# Mutating a minibinder against a DUF427 protein

The target is a DUF427 domain-containing protein from Pseudomonas knackmussii.

Target sequence: MNTPAHEHPIQIKTHSGRVDVHYDGELIASTQDALVLQEANYPPVFYIPERDTRPGYFVRSPHHTFCPFKGEASYYNLVHEGRVSENAAWTYEAPKASVAMIRGHIAFYPEQVRIHAED

Starting binder: MSEEERERMRELFQNLLRPMSRRIDEMEAELARLIASGADPREIRRLRRELEEFEDFYYRLGDFYAKNFWDYP

In silico complex, binder last:
């Protein structure tokens, strides 16, 4: 039984339109296939297919966190021209079944990047 | 509570919840094996009930964690 206990809703929808992510002035991701995850009262989060990111800006971090609803998050540092922003992006490599759609996607803290989404 | 204390509490809750999640995964896998092997329906119902009770406790604890310490991402 996987009912959300005590009203912790998570909704995932596809985003219609292009989503671009810039870091330190550089375009680091661009996709027509973004997901939008809305969780409880948190701000909505864009999840970008990993295939639509530019890997040279992402360095795997040893940092991990655990969400009881989504699973274990792995992190990336963002890097460009000597600048390093630690743990600025995350991914769920084995998300819980209820949010399986986010597998293979990367998300970003909004204060670490500039996200432009077309409607 | 200081931000350092809040971060420590987040870590403690994550270290509590992570092994509970693994136990849920293990119980789900065992249930699936019993079903696939055609085990005694009474054994299947017992494990399913145990899983449901443990999941309810897990998600109540997870809700408390989320409401009090905001887990983002």
């Amino acid at each position: 039984m996987n009912t959300p206990a005590h009203e912790h809703p998570i909704q995932i929808k596809t985003h219609s339109g292009r989503v671009d992510v810039h870091y330190d002035g550089e375009l680091i991701a661009s996709t027509q296939d973004a997901l939008v995850l809305q969780e409880a009262n948190y701000p909505p989060v864009f999840y970008i297919p990993e295939r639509d990111t530019r890997p040279g800006y992402f360095v795997r971090s040893p940092h991990h966190t655990f969400c009881p609803f989504k699973g274990e998050a792995s992190y990336y540092n963002l890097v460009h021209e000597g600048r390093v922003s630690e743990n600025a992006a995350w991914t769920y490599e084995a998300p819980k079944a209820s949010v399986a759609m986010i597998r293979g996607h990367i998300a970003f803290y909004p204060e670490q990047v500039r996200i432009h989404a077309e409607d | 509570m200081s931000e350092e204390e809040r971060e420590r509490m987040r870590e403690l809750f994550q270290n509590l919840l992570r092994p509970m999640s693994r136990r849920i995964d293990e119980m789900e896998a065992e249930l699936a094996r019993l079903i696939a092997s055609g085990a005694d329906p009474r054994e299947i119902r017992r494990l399913r009930r145990e899983l449901e009770e443990f999941e309810d406790f897990y998600y109540r604890l997870g809700d408390f964690y989320a409401k009090n310490f905001w887990d983002y991402p």

All structures and binding effects here are model predictions, and experiments might show something different.

## Threonine in place of Arg60

Problem: Arg60, in the binder's second helix, grazes target Ala5. Evaluate threonine here: is the predicted binder better, worse or equivalent?

Solution: Equivalent. Threonine only grazes target Thr3, suggesting that neither side chain contributes much. The starting design remains the running best.

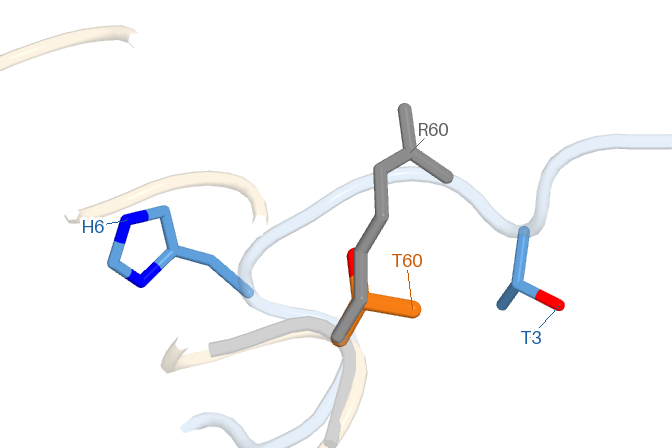
Threonine (orange) in place of Arg60 (gray), with target Thr3 and His6 (blue). Each close-up shows one of several predicted models, with close polar atoms joined by dashes; a bond that most other predictions lack is treated as absent in the text.

## Lysine in place of Leu17

Problem: Leu17, in the binder's first helix, rests against target Phe66 and Pro68. Would lysine make predicted binding worse or better?

Solution: Far worse. The binder adopts a different pose, with lysine contacting target Glu111 and hydrogen-bonding to its backbone. The original hydrophobic patch probably cannot accommodate a charge.

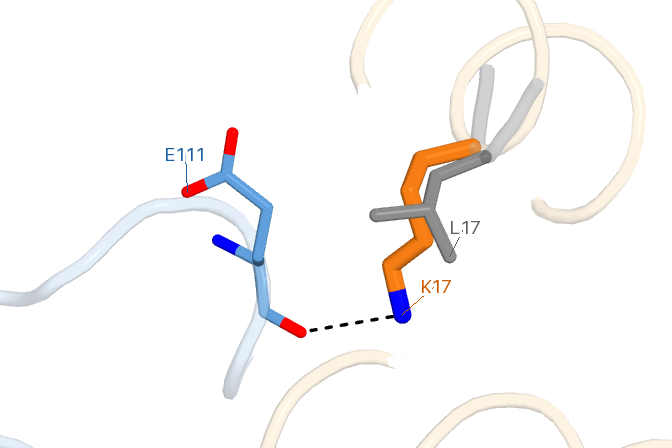
Lysine in place of Leu17, with target Glu111 and the old binder overlaid on the new pose.

## Lysine in place of Leu17, serine in place of Asp63

Problem: Binder Leu17 covers target Phe66 and Pro68, while second-helix Asp63 skims target Ala5 through His8 and Phe69. With both mutations, is predicted binding up, down or flat?

Solution: Sharply down. The binder cannot be placed reliably. Lysine, already damaging alone, is the likely cause.

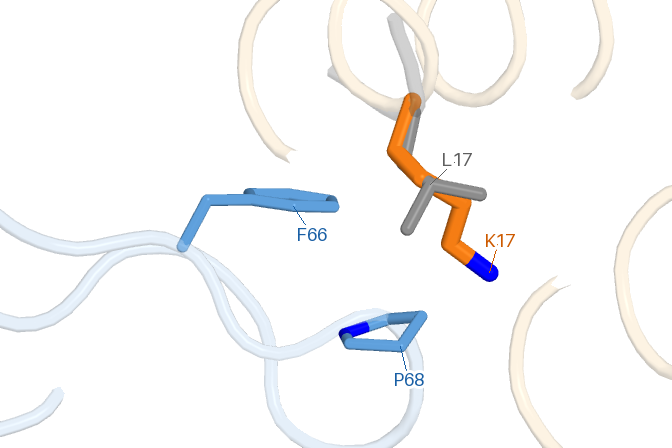
Lysine in place of Leu17, overlaid on the earlier pose, with target Phe66 and Pro68.

## Asparagine in place of Asp71, lysine in place of Pro73

Problem: In the binder's tail loop, Asp71 brushes target Tyr42, Phe66 and Cys67. Binder Pro73 lies against target Tyr75 and Trp90, its backbone hydrogen-bonding to Lys70 and Tyr92. Does predicted binding survive both mutations intact?

Solution: No, it weakens. Asparagine finds no lasting partner, while lysine keeps proline's contacts and adds target Thr65 and a hydrogen bond to Tyr109. The contacts do not explain the decline, and neither mutation can be singled out.

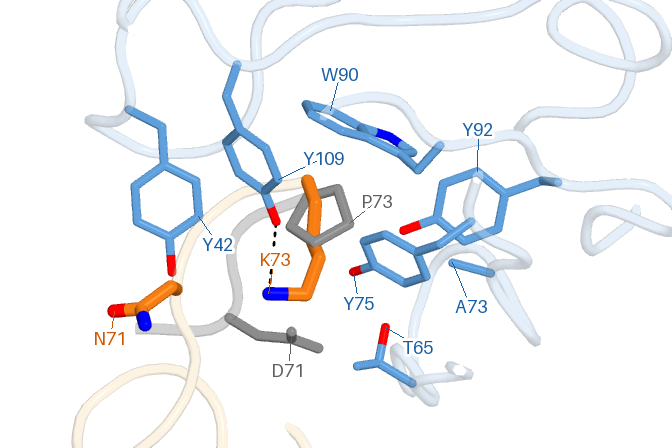
Asparagine and lysine in place of Asp71 and Pro73, with target residues including Tyr42, Tyr75, Trp90 and Tyr109.

## Leucine in place of Tyr58, phenylalanine in place of Tyr65

Problem: Both tyrosines, in the binder's second helix, press on target Pro68, and Tyr58 hydrogen-bonds to its backbone. Evaluate the pair of mutations: better, worse or equivalent?

Solution: Far worse, by prediction. The pose shifts, leucine meets target Pro68 and Phe69 without the hydrogen bond, and phenylalanine holds no stable contact. Binder Gln14 also loses its bond to target Phe66. One or both tyrosines may set the binder's orientation.

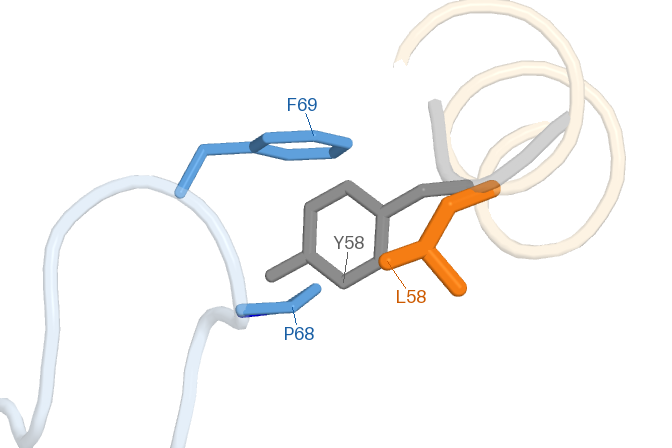
Leucine in place of Tyr58, with target Pro68 and Phe69 and the old binder overlaid on the new pose.

## Phenylalanine in place of Leu17, threonine in place of Asp71

Problem: Binder Leu17 sits on target Phe66 and Pro68, while binder Asp71 only brushes the target. Would these mutations make predicted binding worse or better?

Solution: Better, and both enter the running best. Phenylalanine keeps leucine's partners, threonine makes no consistent contact, and binder Tyr58 gains target Lys96. An aromatic ring plausibly suits the target's phenylalanine and proline rings, though removing aspartate's charge could also help.

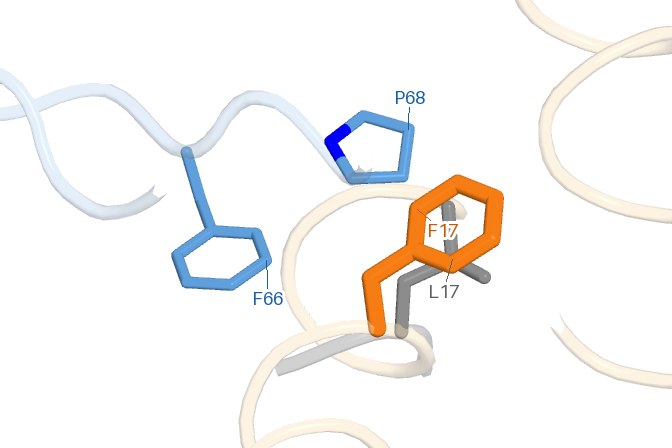
Phenylalanine in place of Leu17, with target Phe66 and Pro68.

## Methionine in place of Gln14, lysine in place of Arg18

Problem: In the binder's first helix, Gln14 contacts target Thr65 and Phe66, hydrogen-bonding to the latter's backbone. Binder Arg18 touches target Phe66 and forms a salt bridge with Glu72. With both mutations, is predicted binding up, down or flat?

Solution: Far down. The packing persists, but the hydrogen bond and salt bridge vanish. Methionine lacks glutamine's amide and lysine is shorter than arginine, so either lost link could be responsible.

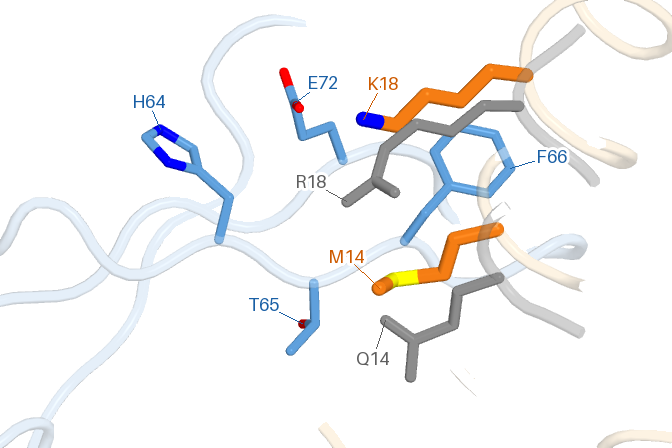
Methionine and lysine in place of Gln14 and Arg18, with target His64, Thr65, Phe66 and Glu72.

## Arginine in place of Tyr72

Problem: Tyr72, in the binder's tail, leans on target Trp90 and Tyr109. Does predicted binding survive arginine intact?

Solution: Yes, about intact, and the running best stands. Arginine meets target Pro110 and makes a backbone hydrogen bond to Tyr109, perhaps offsetting the lost aromatic packing.

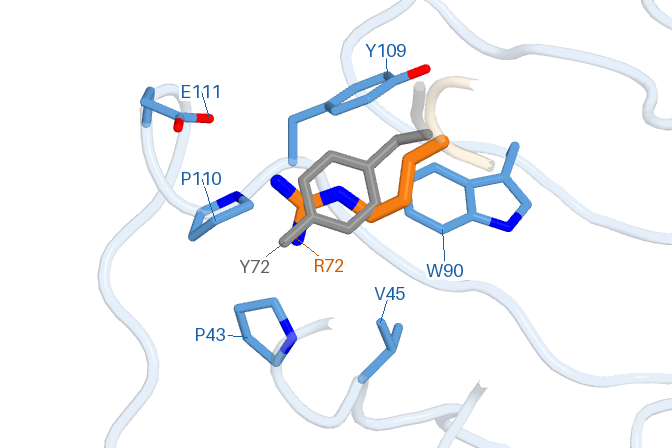
Arginine in place of Tyr72, with target residues including Trp90, Tyr109 and Pro110.

## Methionine in place of Pro73

Problem: In the running best, binder Pro73 nestles among target Tyr75, Trp90, Tyr92 and Tyr109, with a backbone hydrogen bond to Tyr92. Evaluate methionine: better, worse or equivalent?

Solution: Predicted equivalent, so proline stays. Methionine touches target Cys67, and its backbone bonds to target Lys70, Trp90 and Tyr92. Elsewhere the tail gains target Pro43, while binder Lys67 loses a salt bridge to target Glu7. Gains and losses may cancel.

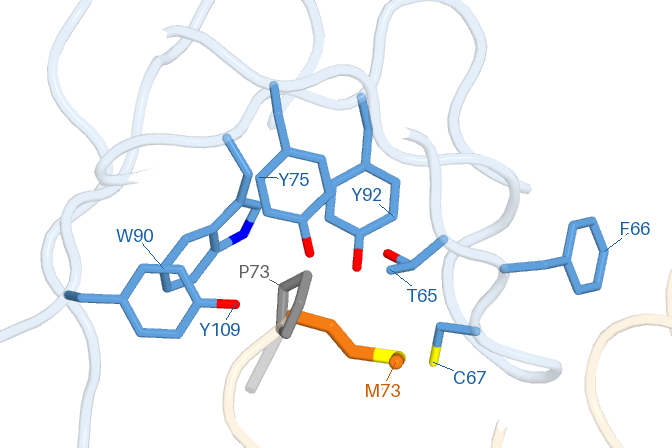
Methionine in place of Pro73, with target residues including Cys67, Trp90 and Tyr92.

## Alanine in place of Pro73

Problem: Binder Pro73 still occupies that aromatic cluster on the target. Would alanine make predicted binding worse or better?

Solution: Better, and alanine joins the running best. It touches only target Trp90, but binder Trp70 and Tyr72 gain target Pro43. Binder Lys67 trades its salt bridge for a backbone hydrogen bond to target Tyr42. A small, less constrained terminal residue may let its neighbors settle more comfortably.

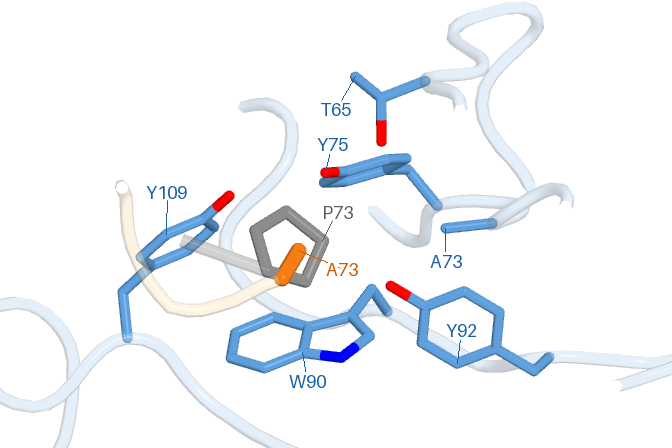
Alanine in place of Pro73, with target residues including Tyr75, Trp90, Tyr92 and Tyr109.

## Histidine in place of Glu55, valine in place of Ala66

Problem: In the binder's second helix, Glu55 skims target Met1 and Asn2. Binder Ala66 fits against target Tyr42 and makes a backbone hydrogen bond to it. With both mutations, is predicted binding up, down or flat?

Solution: Down. Histidine contacts target Met1, while valine leaves target Tyr42 for His8, Pro68 and Phe69. Binder Lys67 also loses its bond to that tyrosine. Valine's bulk is a possible cause, but this design cannot separate the mutations.

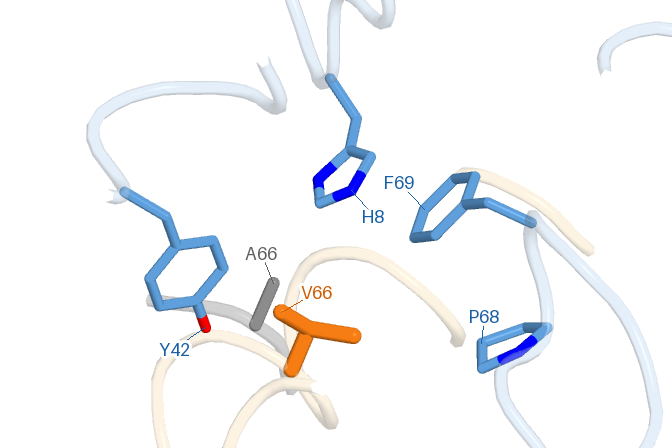
Valine in place of Ala66, with target His8, Tyr42, Pro68 and Phe69.

## Alanine in place of Lys67

Problem: Lys67, in the binder's second helix, hydrogen-bonds through its backbone to target Tyr42. Does predicted binding survive alanine intact?

Solution: Yes, essentially intact, and the running best is unchanged. The bond remains, presumably because it needs no particular side chain.

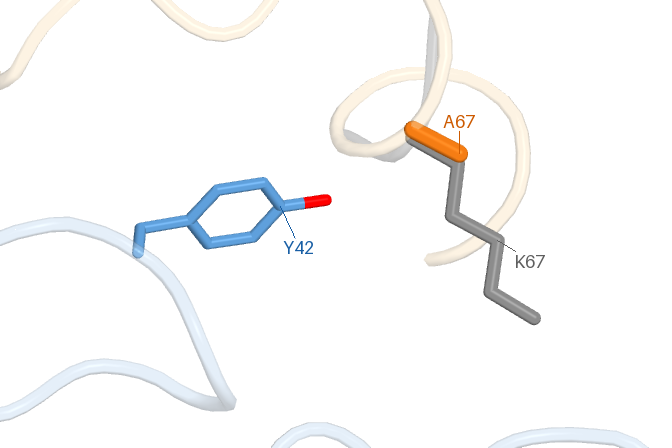
Alanine in place of Lys67, with target Tyr42.

## Valine in place of Ala66

Problem: Binder Ala66 rests against target Tyr42 and bonds to it. With valine as the only mutation, is predicted binding up, down or flat?

Solution: Down. Valine meets target His8 and Phe69 instead. Binder Lys67 again loses target Tyr42, and binder Trp70 loses target Pro43. The branched side chain probably prevents a close approach to this target loop.

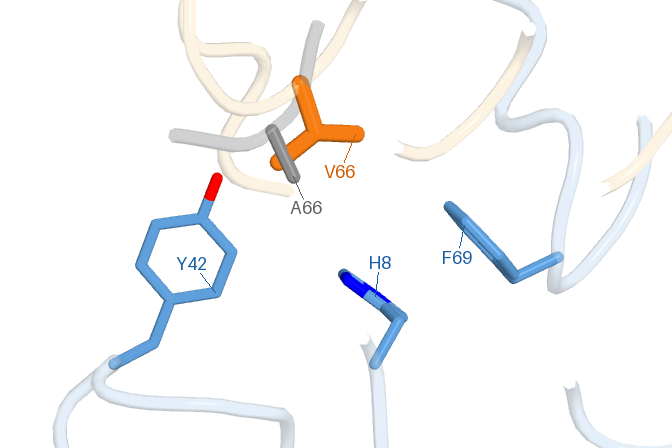
Valine in place of Ala66, with target His8, Tyr42 and Phe69.

## Methionine in place of Glu28

Problem: Glu28, in the binder's first helix, touches target Met1. Would methionine make predicted binding worse or better?

Solution: Neither, so glutamate stays. Methionine makes the same contact, suggesting that charge matters little at this end of the target chain.

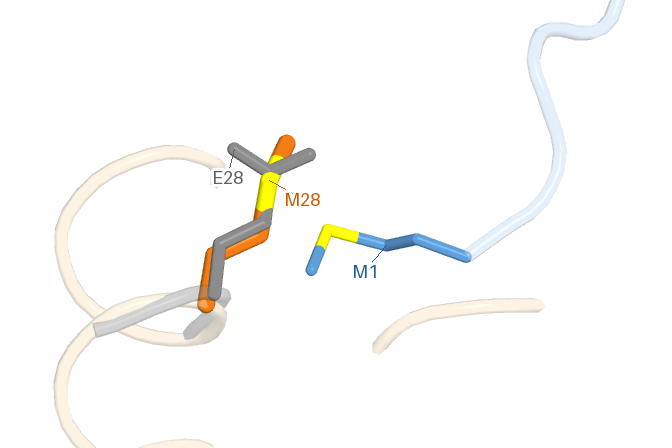
Methionine in place of Glu28, with target Met1.

## Isoleucine in place of Tyr58

Problem: Binder Tyr58 lies against target Pro68 and hydrogen-bonds to its backbone. With isoleucine, is predicted binding up, down or flat?

Solution: Steeply down. Isoleucine still touches target Pro68 but, like leucine earlier, cannot supply the bond. Hydrophobic contact alone seems insufficient without tyrosine's hydroxyl, ring or both.

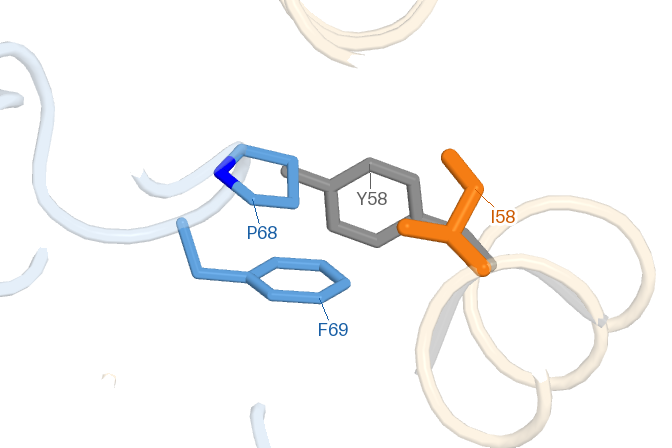
Isoleucine in place of Tyr58, with target Pro68 and Phe69 and the old binder overlaid on the new pose.

## Phenylalanine in place of Gly62

Problem: Gly62, in the binder's second helix, just reaches target Pro68 and Phe69. Does predicted binding survive phenylalanine intact?

Solution: No, it weakens. The ring contacts target Cys67, Pro68 and Phe69, but binder Gln14 and Phe17 lose their packing against that stretch. The added bulk probably pushes the first helix away.

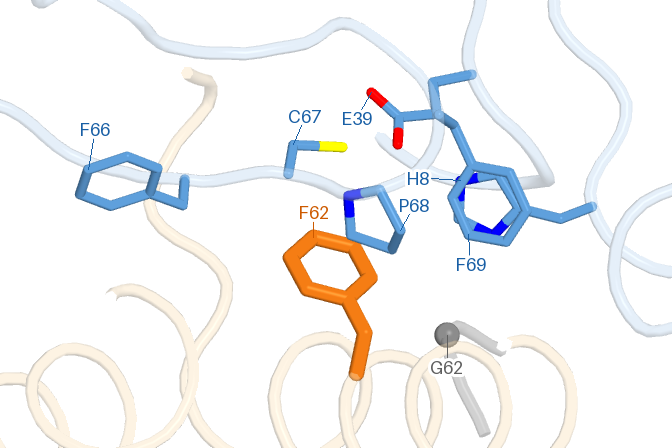
Phenylalanine in place of Gly62, with target His8, Glu39 and Phe66 through Phe69.

## The overall best and what the target favors

The best design carries phenylalanine in place of Leu17, threonine in place of Asp71 and alanine in place of Pro73. It is predicted to bind far better than the start, with a confidently modelled interface.

Final binder: MSEEERERMRELFQNLFRPMSRRIDEMEAELARLIASGADPREIRRLRRELEEFEDFYYRLGDFYAKNFWTYA

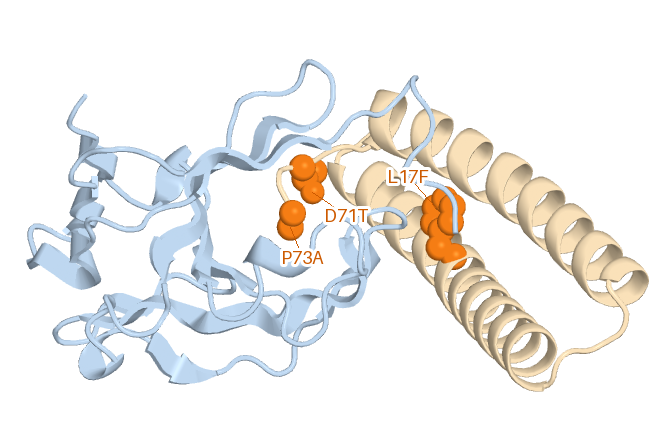
The final complex, with the target pale blue, the binder pale orange and the mutated side chains as orange spheres.

The predictions favor a binder that grips target Phe66 through Phe69 with rings and well-placed polar groups. Binder Phe17, Tyr58, Tyr59 and Tyr65 supply the rings. Binder Tyr58 and Gln14 hydrogen-bond to the target's backbone, and binder Arg18 pairs with target Glu72, although the evidence for glutamine and arginine comes from changing them together.

Small residues are favored at binder positions 62, 66 and 73, apparently letting the helices sit close and binder Trp70 lie against target Tyr42 and Pro43. Binder positions 28, 60, 67 and 72 tolerate the mutations tried. The predictions argue against lysine at binder position 17, an aliphatic residue at 58, added bulk at 62 or 66, and giving up the polar links at 14 and 18 together.